# Refining a minibinder against a bacterial OmpA-like domain

The surface covered by this 85-residue minibinder has two main parts: an exposed β-strand and a neighboring helix with a patch of nonpolar side chains. Both belong to the target, a bacterial OmpA-like domain-containing protein. All structures and binding effects here are computed, not measured.

Target sequence: MKSSSSKVRIEGHCDERGTREYNLALGEKRANAVSELLQVNGVSSNSITTVSYGEEKPVAYGSNESSWSKNRRAVVKVL

Starting binder: GNRRRIKRKLPNGFEVELILPPEEIINPETGEKEFLYEAAVTMPEPGDPSGPPFTVEGYVIKRDPEEALRWYLFIARILIEAAAQ

The predicted pose of the binder on its target:
């Protein structure tokens, strides 16, 4: 199913609670979990790049659950 | 064709959102038309499955619409199956 030219980028993100260092690691855990899921299903590790942005690229702002839930995420981009 | 958000809740309470039909976009670097598929699936937090979940957002962008659809269905299936466990 997968084209040998396709690339998959997985970006991990967090809300702002906690330290920047903690959130960098948490974003990496999220990205790696998604990466492992894709690899078990046949996506080559050579096609996958993972990165963590921690809390540094929010999509929502505010000290409330509505904003935090939107920032607790991983983004998978197939190009 | 109107873009629609198709939302479903899995038996375990996690959510799936599919956005259809795909968006036709212009690649700003090449000027070529591409097809963008989007999905979002709620997933258990690694190492803390009873805590607040996180969302996996999937984006597939390809010039060939058939390749775009194949990748989209592949990614969406994998995420939905994982979330349903």
């Amino acid at each position: 199913m997968k084209s040998s030219s396709s690339k998959v980028r997985i970006e991990g993100h967090c809300d702002e609670r906690g330290t920047r260092e903690y959130n960098l690691a948490l974003g990496e855990k999220r990205a790696n979990a998604v990466s492992e899921l894709l690899q078990v299903n046949g996506v080559s590790s050579n096609s996958i790049t993972t990165v963590s942005y921690g809390e540094e690229k929010p999509v929502a702002y505010g000290s409330n659950e509505s904003s935090w839930s939107k920032n607790r995420r991983a983004v998978v981009k197939v190009l | 064709g109107n873009r629609r958000r198709i939302k479903r809740k899995l038996p375990n309470g996690f959510e799936v959102e599919l956005i259809l039909p795909p968006e036709e976009i212009i690649n700003p670097e090449t000027g070529e038309k591409e097809f963008l598929y989007e999905a979002a699936v709620t997933m258990p937090e690694p190492g803390d499955p009873s805590g607040p979940p996180f969302t996996v957002e999937g984006y597939v962008i390809k010039r060939d619409p058939e390749e775009a659809l194949r990748w989209y269905l592949f990614i969406a299936r994998i995420l939905i199956e994982a979330a349903a466990q």

The binder's fifth strand pairs with target residues R72 to V78 through backbone hydrogen bonds, while its helix lies against target L37, L38 and N41. Each variant is built from, and compared with, the best design so far, called the reference.

## Variant 1

With F to R at position 54 and I to Y at position 78, predicted affinity declines sharply. In the reference, binder F54 nestles among target R30, V34, R72, R73 and A74, and binder I78 meets the target helix. The variant cannot be placed reliably, so its contacts are unknown. Adding a positive charge among three arginines is plausibly costly, though the two mutations are not separated.

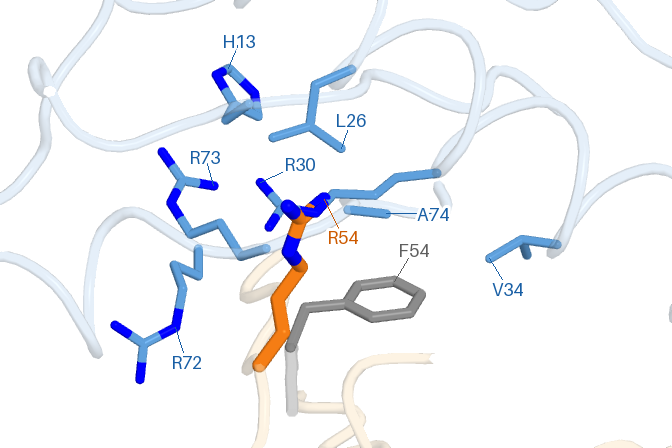
F to R at position 54, overlaid on the earlier pose, with the old side chain gray, the new one orange and target residues, including R30, V34, R72 and R73, blue. Only one of the repeated predictions is pictured each time, with dashes for its possible hydrogen bonds; the description keeps to bonds found in a majority of the models.

## Variant 2

All told, the variant with P to E at position 53 and Y to A at position 59 is predicted to bind far more weakly. Both positions keep their backbone hydrogen bonds, but alanine cannot cover target V75 as the tyrosine ring does. Binder E57 also loses its salt bridge to target R73. Strand pairing seems to need support from side chains.

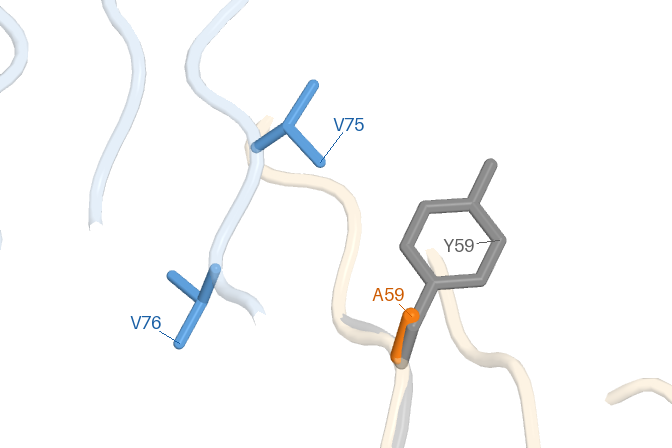
Y to A at position 59, beside target V75 and V76.

## Variant 3

Carrying E to D at position 57 and L to M at position 79, the modelled complex appears less stable than the reference. The shorter acid retains the salt bridge to target R73, and methionine adds packing against target L37 and L38. Binder P46 slips off target A33, but the contacts offer no clear explanation.

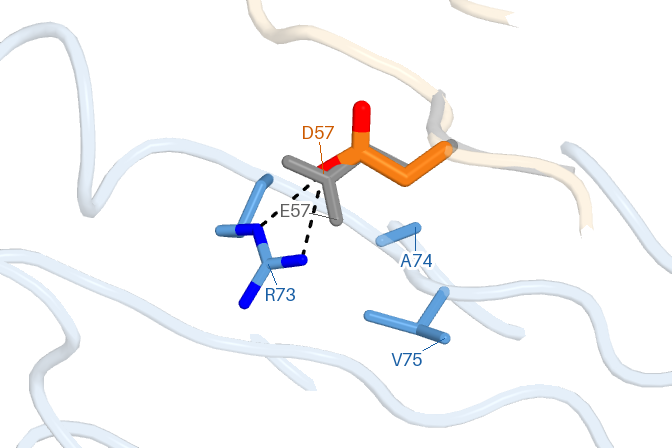
E to D at position 57, with target R73, A74 and V75.

## Variant 4

For the variant with E to K at position 23 and I to T at position 61, predicted affinity improves. Binder position 23 has no lasting target contact either way. Threonine keeps the backbone hydrogen bond to target V78 while giving up packing against target L79. Being β-branched, it suits a strand, but the contacts do not account for the gain. Both mutations enter the reference.

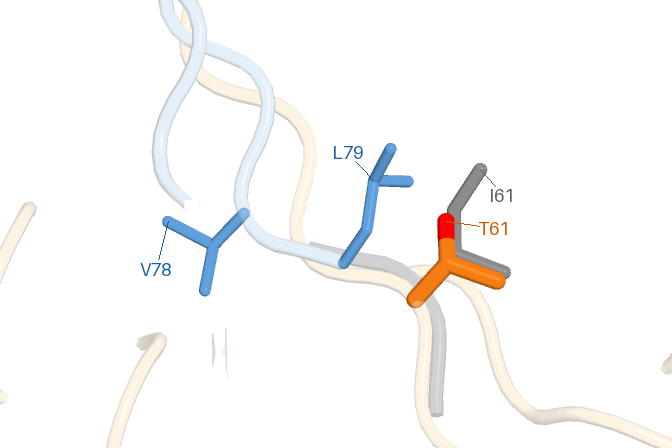
I to T at position 61, next to target V78 and L79.

## Variant 5

Overall, the variant with E to Q at position 45 and V to Y at position 60 is expected to bind more weakly. Neutral glutamine turns the binder loop's salt bridge with target R30 into a hydrogen bond. Tyrosine still rests on target V78, but binder I75 no longer does. Lost charge attraction or crowding could be responsible.

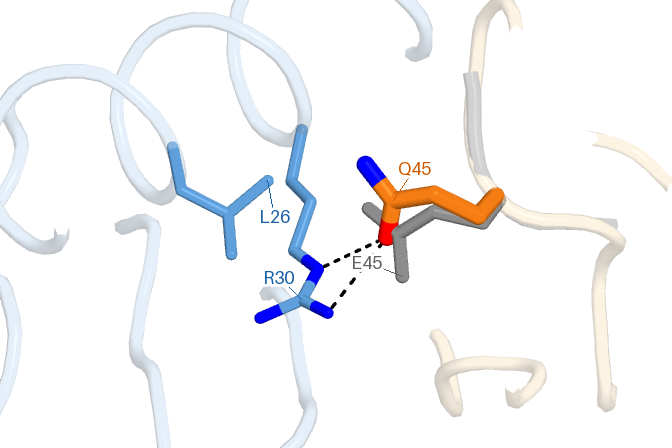
E to Q at position 45, near target L26 and R30.

## Variant 6

With K to V at position 62 and I to L at position 78, the modelled complex looks much less stable than the reference. Binder K62 hydrogen-bonds to target S6 and the backbone of target L79, and also lies against that leucine. Short, nonpolar valine only grazes it. In the binder helix, L78 loses target L37 and I75 loses target L38, so both regions may contribute.

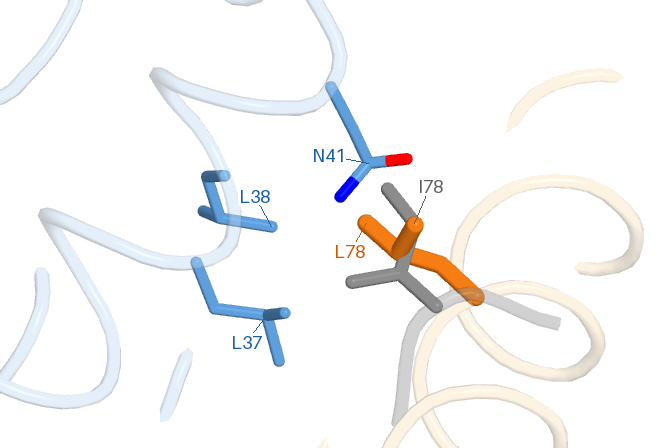
I to L at position 78, facing target L37, L38 and N41.

## Variant 7

For P to R at position 53 combined with I to L at position 78, computed affinity falls steeply. Arginine preserves the backbone hydrogen bond to target R72, though it brings like charges together. The binder helix loses the same contacts as in variant 6, hinting that leucine's branching fits less well than isoleucine's. Binder P46 and F54 also part from target R30 and V34, respectively.

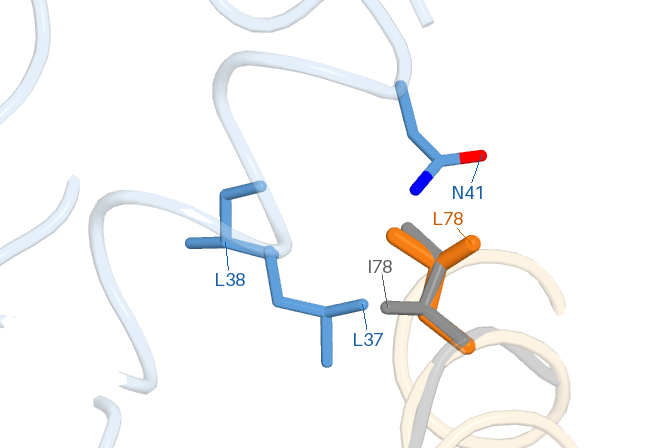
I to L at position 78, with target L37, L38 and N41.

## Variant 8

Taken together, E to Y at position 45 and P to E at position 46 weaken predicted binding. Tyrosine makes no stable target contact, and the salt bridge to target R30 passes to binder E46. Proline's contact with target A33 disappears, and binder F54 and V56 both leave target V34. Relocating the acid apparently cannot make up for the lost packing.

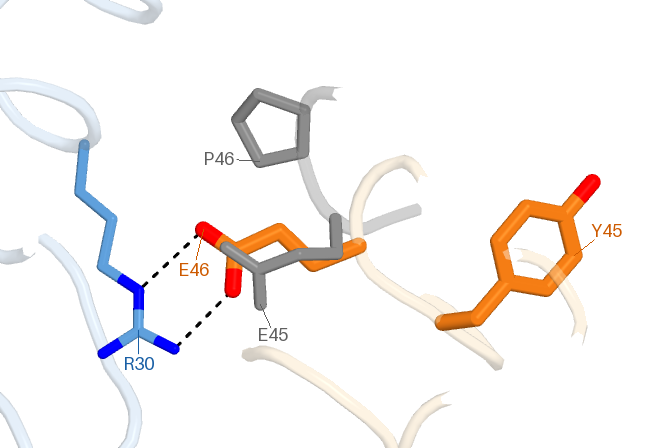
E to Y at position 45 and P to E at position 46 near target R30, with the old binder overlaid on the new pose.

## Variant 9

Carrying E to D at position 57 and V to E at position 60, the complex is predicted to be far less stable than the reference. Aspartate again holds target R73. The new glutamate sits against nonpolar target V78, probably an unfavorable place for a charge. Nearby, binder T61 loses its backbone hydrogen bond and binder K62 its packing against target L79, suggesting that the paired strands fray.

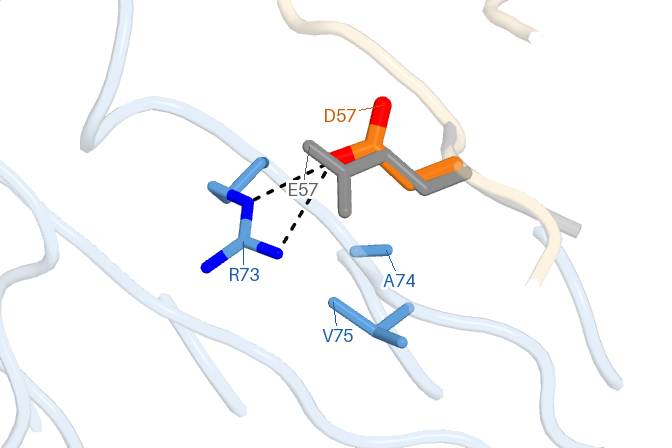
E to D at position 57, alongside target R73, A74 and V75.

## Variant 10

With E to N at position 67 and I to V at position 78, predicted affinity declines. Binder position 67 gives up only glancing contacts with target S3 and S6. Valine, one carbon smaller than isoleucine, keeps target L37 and N41 but falls short of L38, which is the likelier cost.

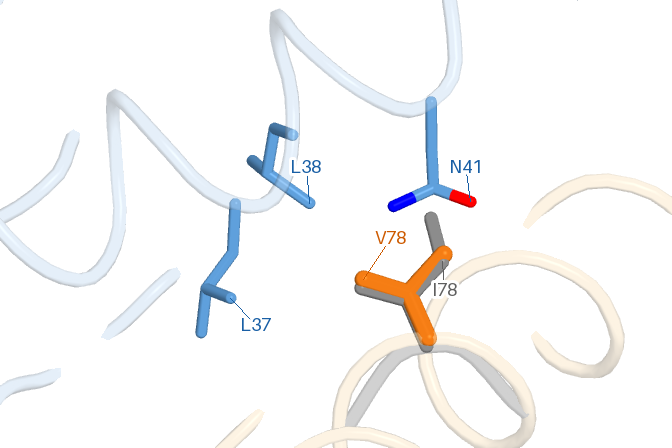
I to V at position 78, opposite target L37, L38 and N41.

## Variant 11

All told, the variant with E to S at position 45 and E to V at position 57 is expected to bind more weakly. Serine hardly reaches target R30, and valine keeps the strand's backbone hydrogen bonds but cannot pair with the charge of target R73. Both salt bridges vanish, which suggests that this arginine-rich surface prefers acidic partners.

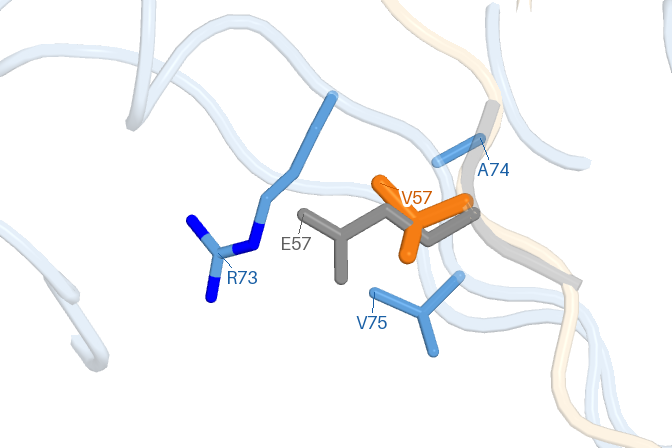
E to V at position 57, beside target R73, A74 and V75.

## Variant 12

Bearing T to I at position 61 and K to H at position 62, the modelled complex appears much less stable than the reference. The restored isoleucine regains packing against target L79. Histidine, shorter than lysine and usually neutral, loses both hydrogen bonds and merely brushes target S6. That loss is a plausible cause, although undoing the threonine may also matter.

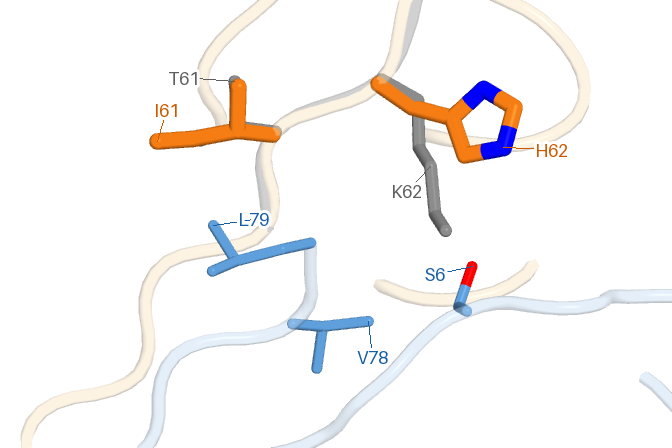
T to I at position 61 and K to H at position 62, with target S6, V78 and L79.

## Variant 13

For the variant with P to D at position 46 and K to M at position 62, computed affinity drops. Aspartate trades packing against target R30 and A33 for a salt bridge to target K29, and binder F54 leaves target V34. Methionine lies along target V78 and L79 but lacks lysine's hydrogen-bonding amino group, so length alone may not be enough here.

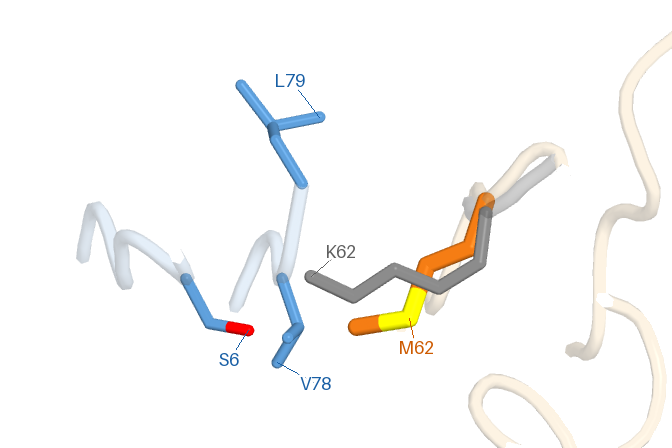
K to M at position 62, among target S6, V78 and L79.

## Variant 14

Overall, the variant with G to A at position 58 and E to V at position 67 is predicted to bind more strongly. Alanine, like glycine, only skims target V76, and valine drops the faint contacts with target S3 and S6, so the contacts leave the gain unexplained. Replacing flexible glycine might steady the pairing strand, or removing the helix charge might help. Both mutations are carried forward.

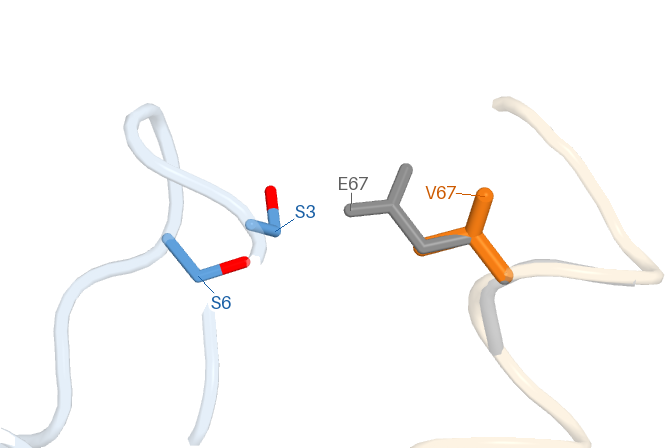
E to V at position 67, near target S3 and S6.

## Variant 15

Carrying A to L at position 58 and I to Y at position 78, the modelled complex appears about as stable as the reference, which is retained. Leucine gains packing against target V76. Tyrosine keeps target N41 but loses L37 and L38, and binder I75 leaves target V78. Gains and losses may cancel. Tolerance of tyrosine here points toward the arginine as variant 1's main problem, though the backgrounds differ.

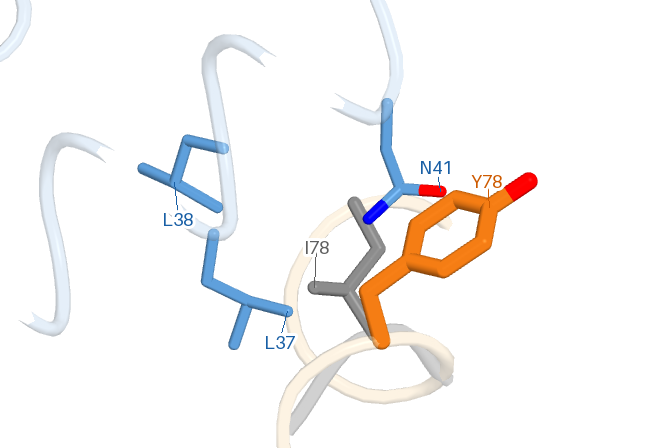
I to Y at position 78, facing target L37, L38 and N41.

## Variant 16

With P to Y at position 65 and E to A at position 66, predicted affinity holds steady. Both positions lie early in the binder helix and make no persistent target contact before or after, which fits the neutral result. Neither mutation is kept.

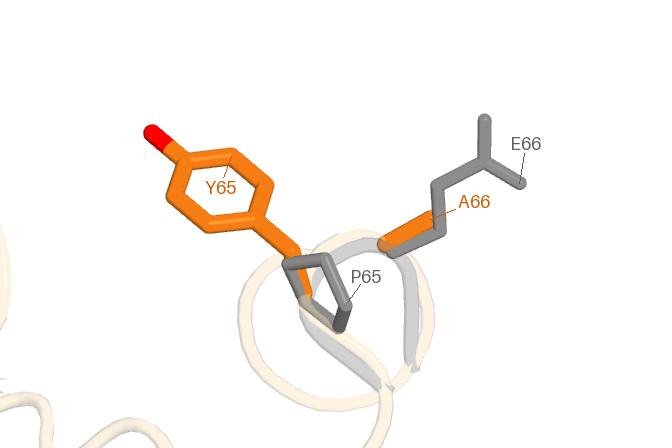
P to Y at position 65 and E to A at position 66, with no target residue close enough to draw.

## Variant 17

On balance, the variant with A to V at position 58 and F to L at position 74 is expected to bind much as before. Valine still only grazes target V76. Binder F74 covers target M1, N41 and V43, whereas leucine keeps just a light touch on V43. The ring may be dispensable, unless the strand-favoring valine compensates. The reference stands.

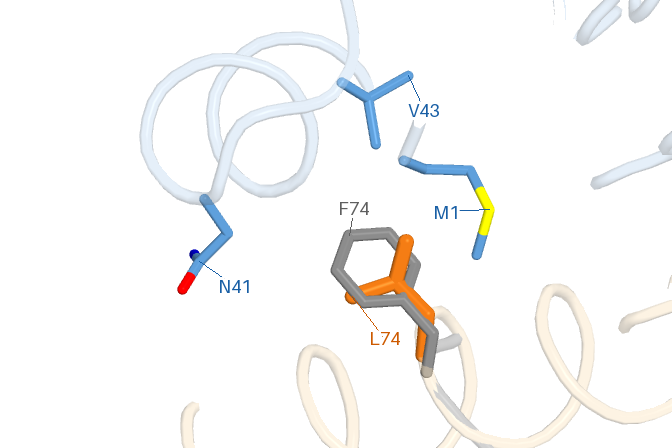
F to L at position 74, with target M1, N41 and V43.

## Variant 18

With F to Y at position 54 and R to K at position 77, the computed complex looks about as stable as the reference. Tyrosine loses target V34 but stays against target R30, R72, R73 and A74, so the site seems to accept a similar ring. Binder position 77 has no steady target contact in either form. Neither mutation is adopted.

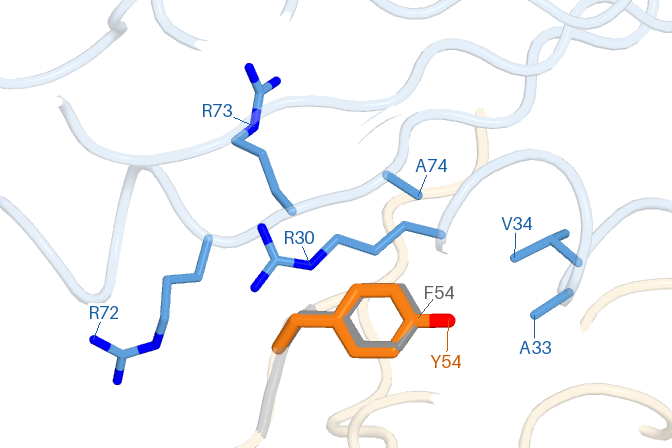
F to Y at position 54, amid target R30, A33, V34, R72, R73 and A74.

## Variant 19

For F to W at position 54 together with L to I at position 79, predicted affinity declines sharply. Tryptophan touches the same target residues as phenylalanine, and binder position 79 remains without a steady partner, so the contacts do not explain the drop. The larger ring may strain the fit, or β-branched isoleucine may disturb the binder helix.

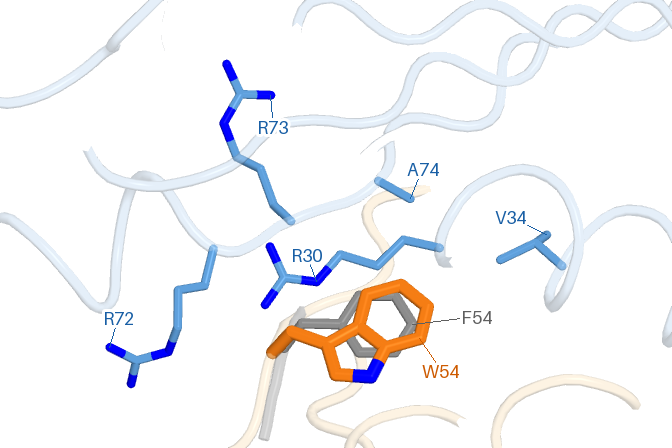
F to W at position 54, amid target R30, V34, R72, R73 and A74.

## What the target asks of a binder

The best design is variant 14, predicted to bind far better than the start. It carries E to K at position 23, G to A at position 58, I to T at position 61 and E to V at position 67. These arrive in pairs, so none earns individual credit.

Final binder: GNRRRIKRKLPNGFEVELILPPKEIINPETGEKEFLYEAAVTMPEPGDPSGPPFTVEAYVTKRDPEVALRWYLFIARILIEAAAQ

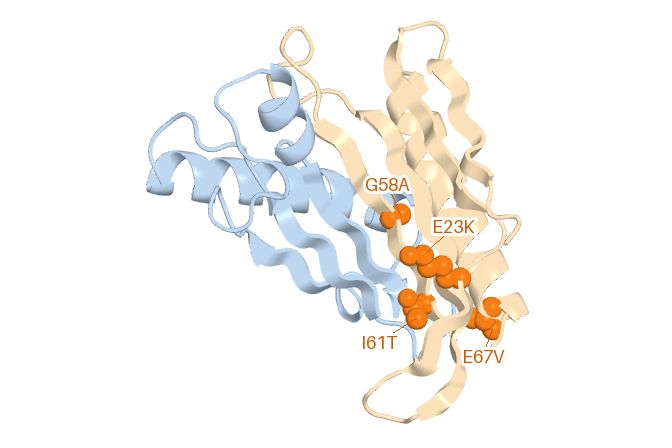
The final complex, with the target pale blue, the binder pale orange and side chains that differ from the start as orange spheres.

The predictions favor a binder strand that pairs with the target through positions 55, 57, 59 and 61. Along it, they favor phenylalanine or tyrosine at 54 among the target's arginines, tyrosine at 59 over target V75, and compact nonpolar valines at 56 and 60. The preferred charged partners are glutamates at 45 and 57, facing target R30 and R73, and lysine at 62, reaching target S6 and L79. Proline at 46 supplies loop packing.

In the binder helix, W71, I75 and A82 cover largely nonpolar target surface, though none is varied. Isoleucine at 78 is the only residue tried there that spans target L37, L38 and N41.

With the caution that every mutation has a partner, the predictions argue against arginine or tryptophan at binder position 54, alanine at 59, charge or bulk at 60, and leucine or valine at 78. They also discourage replacing the binder's P46, K62 or either salt-bridging glutamate.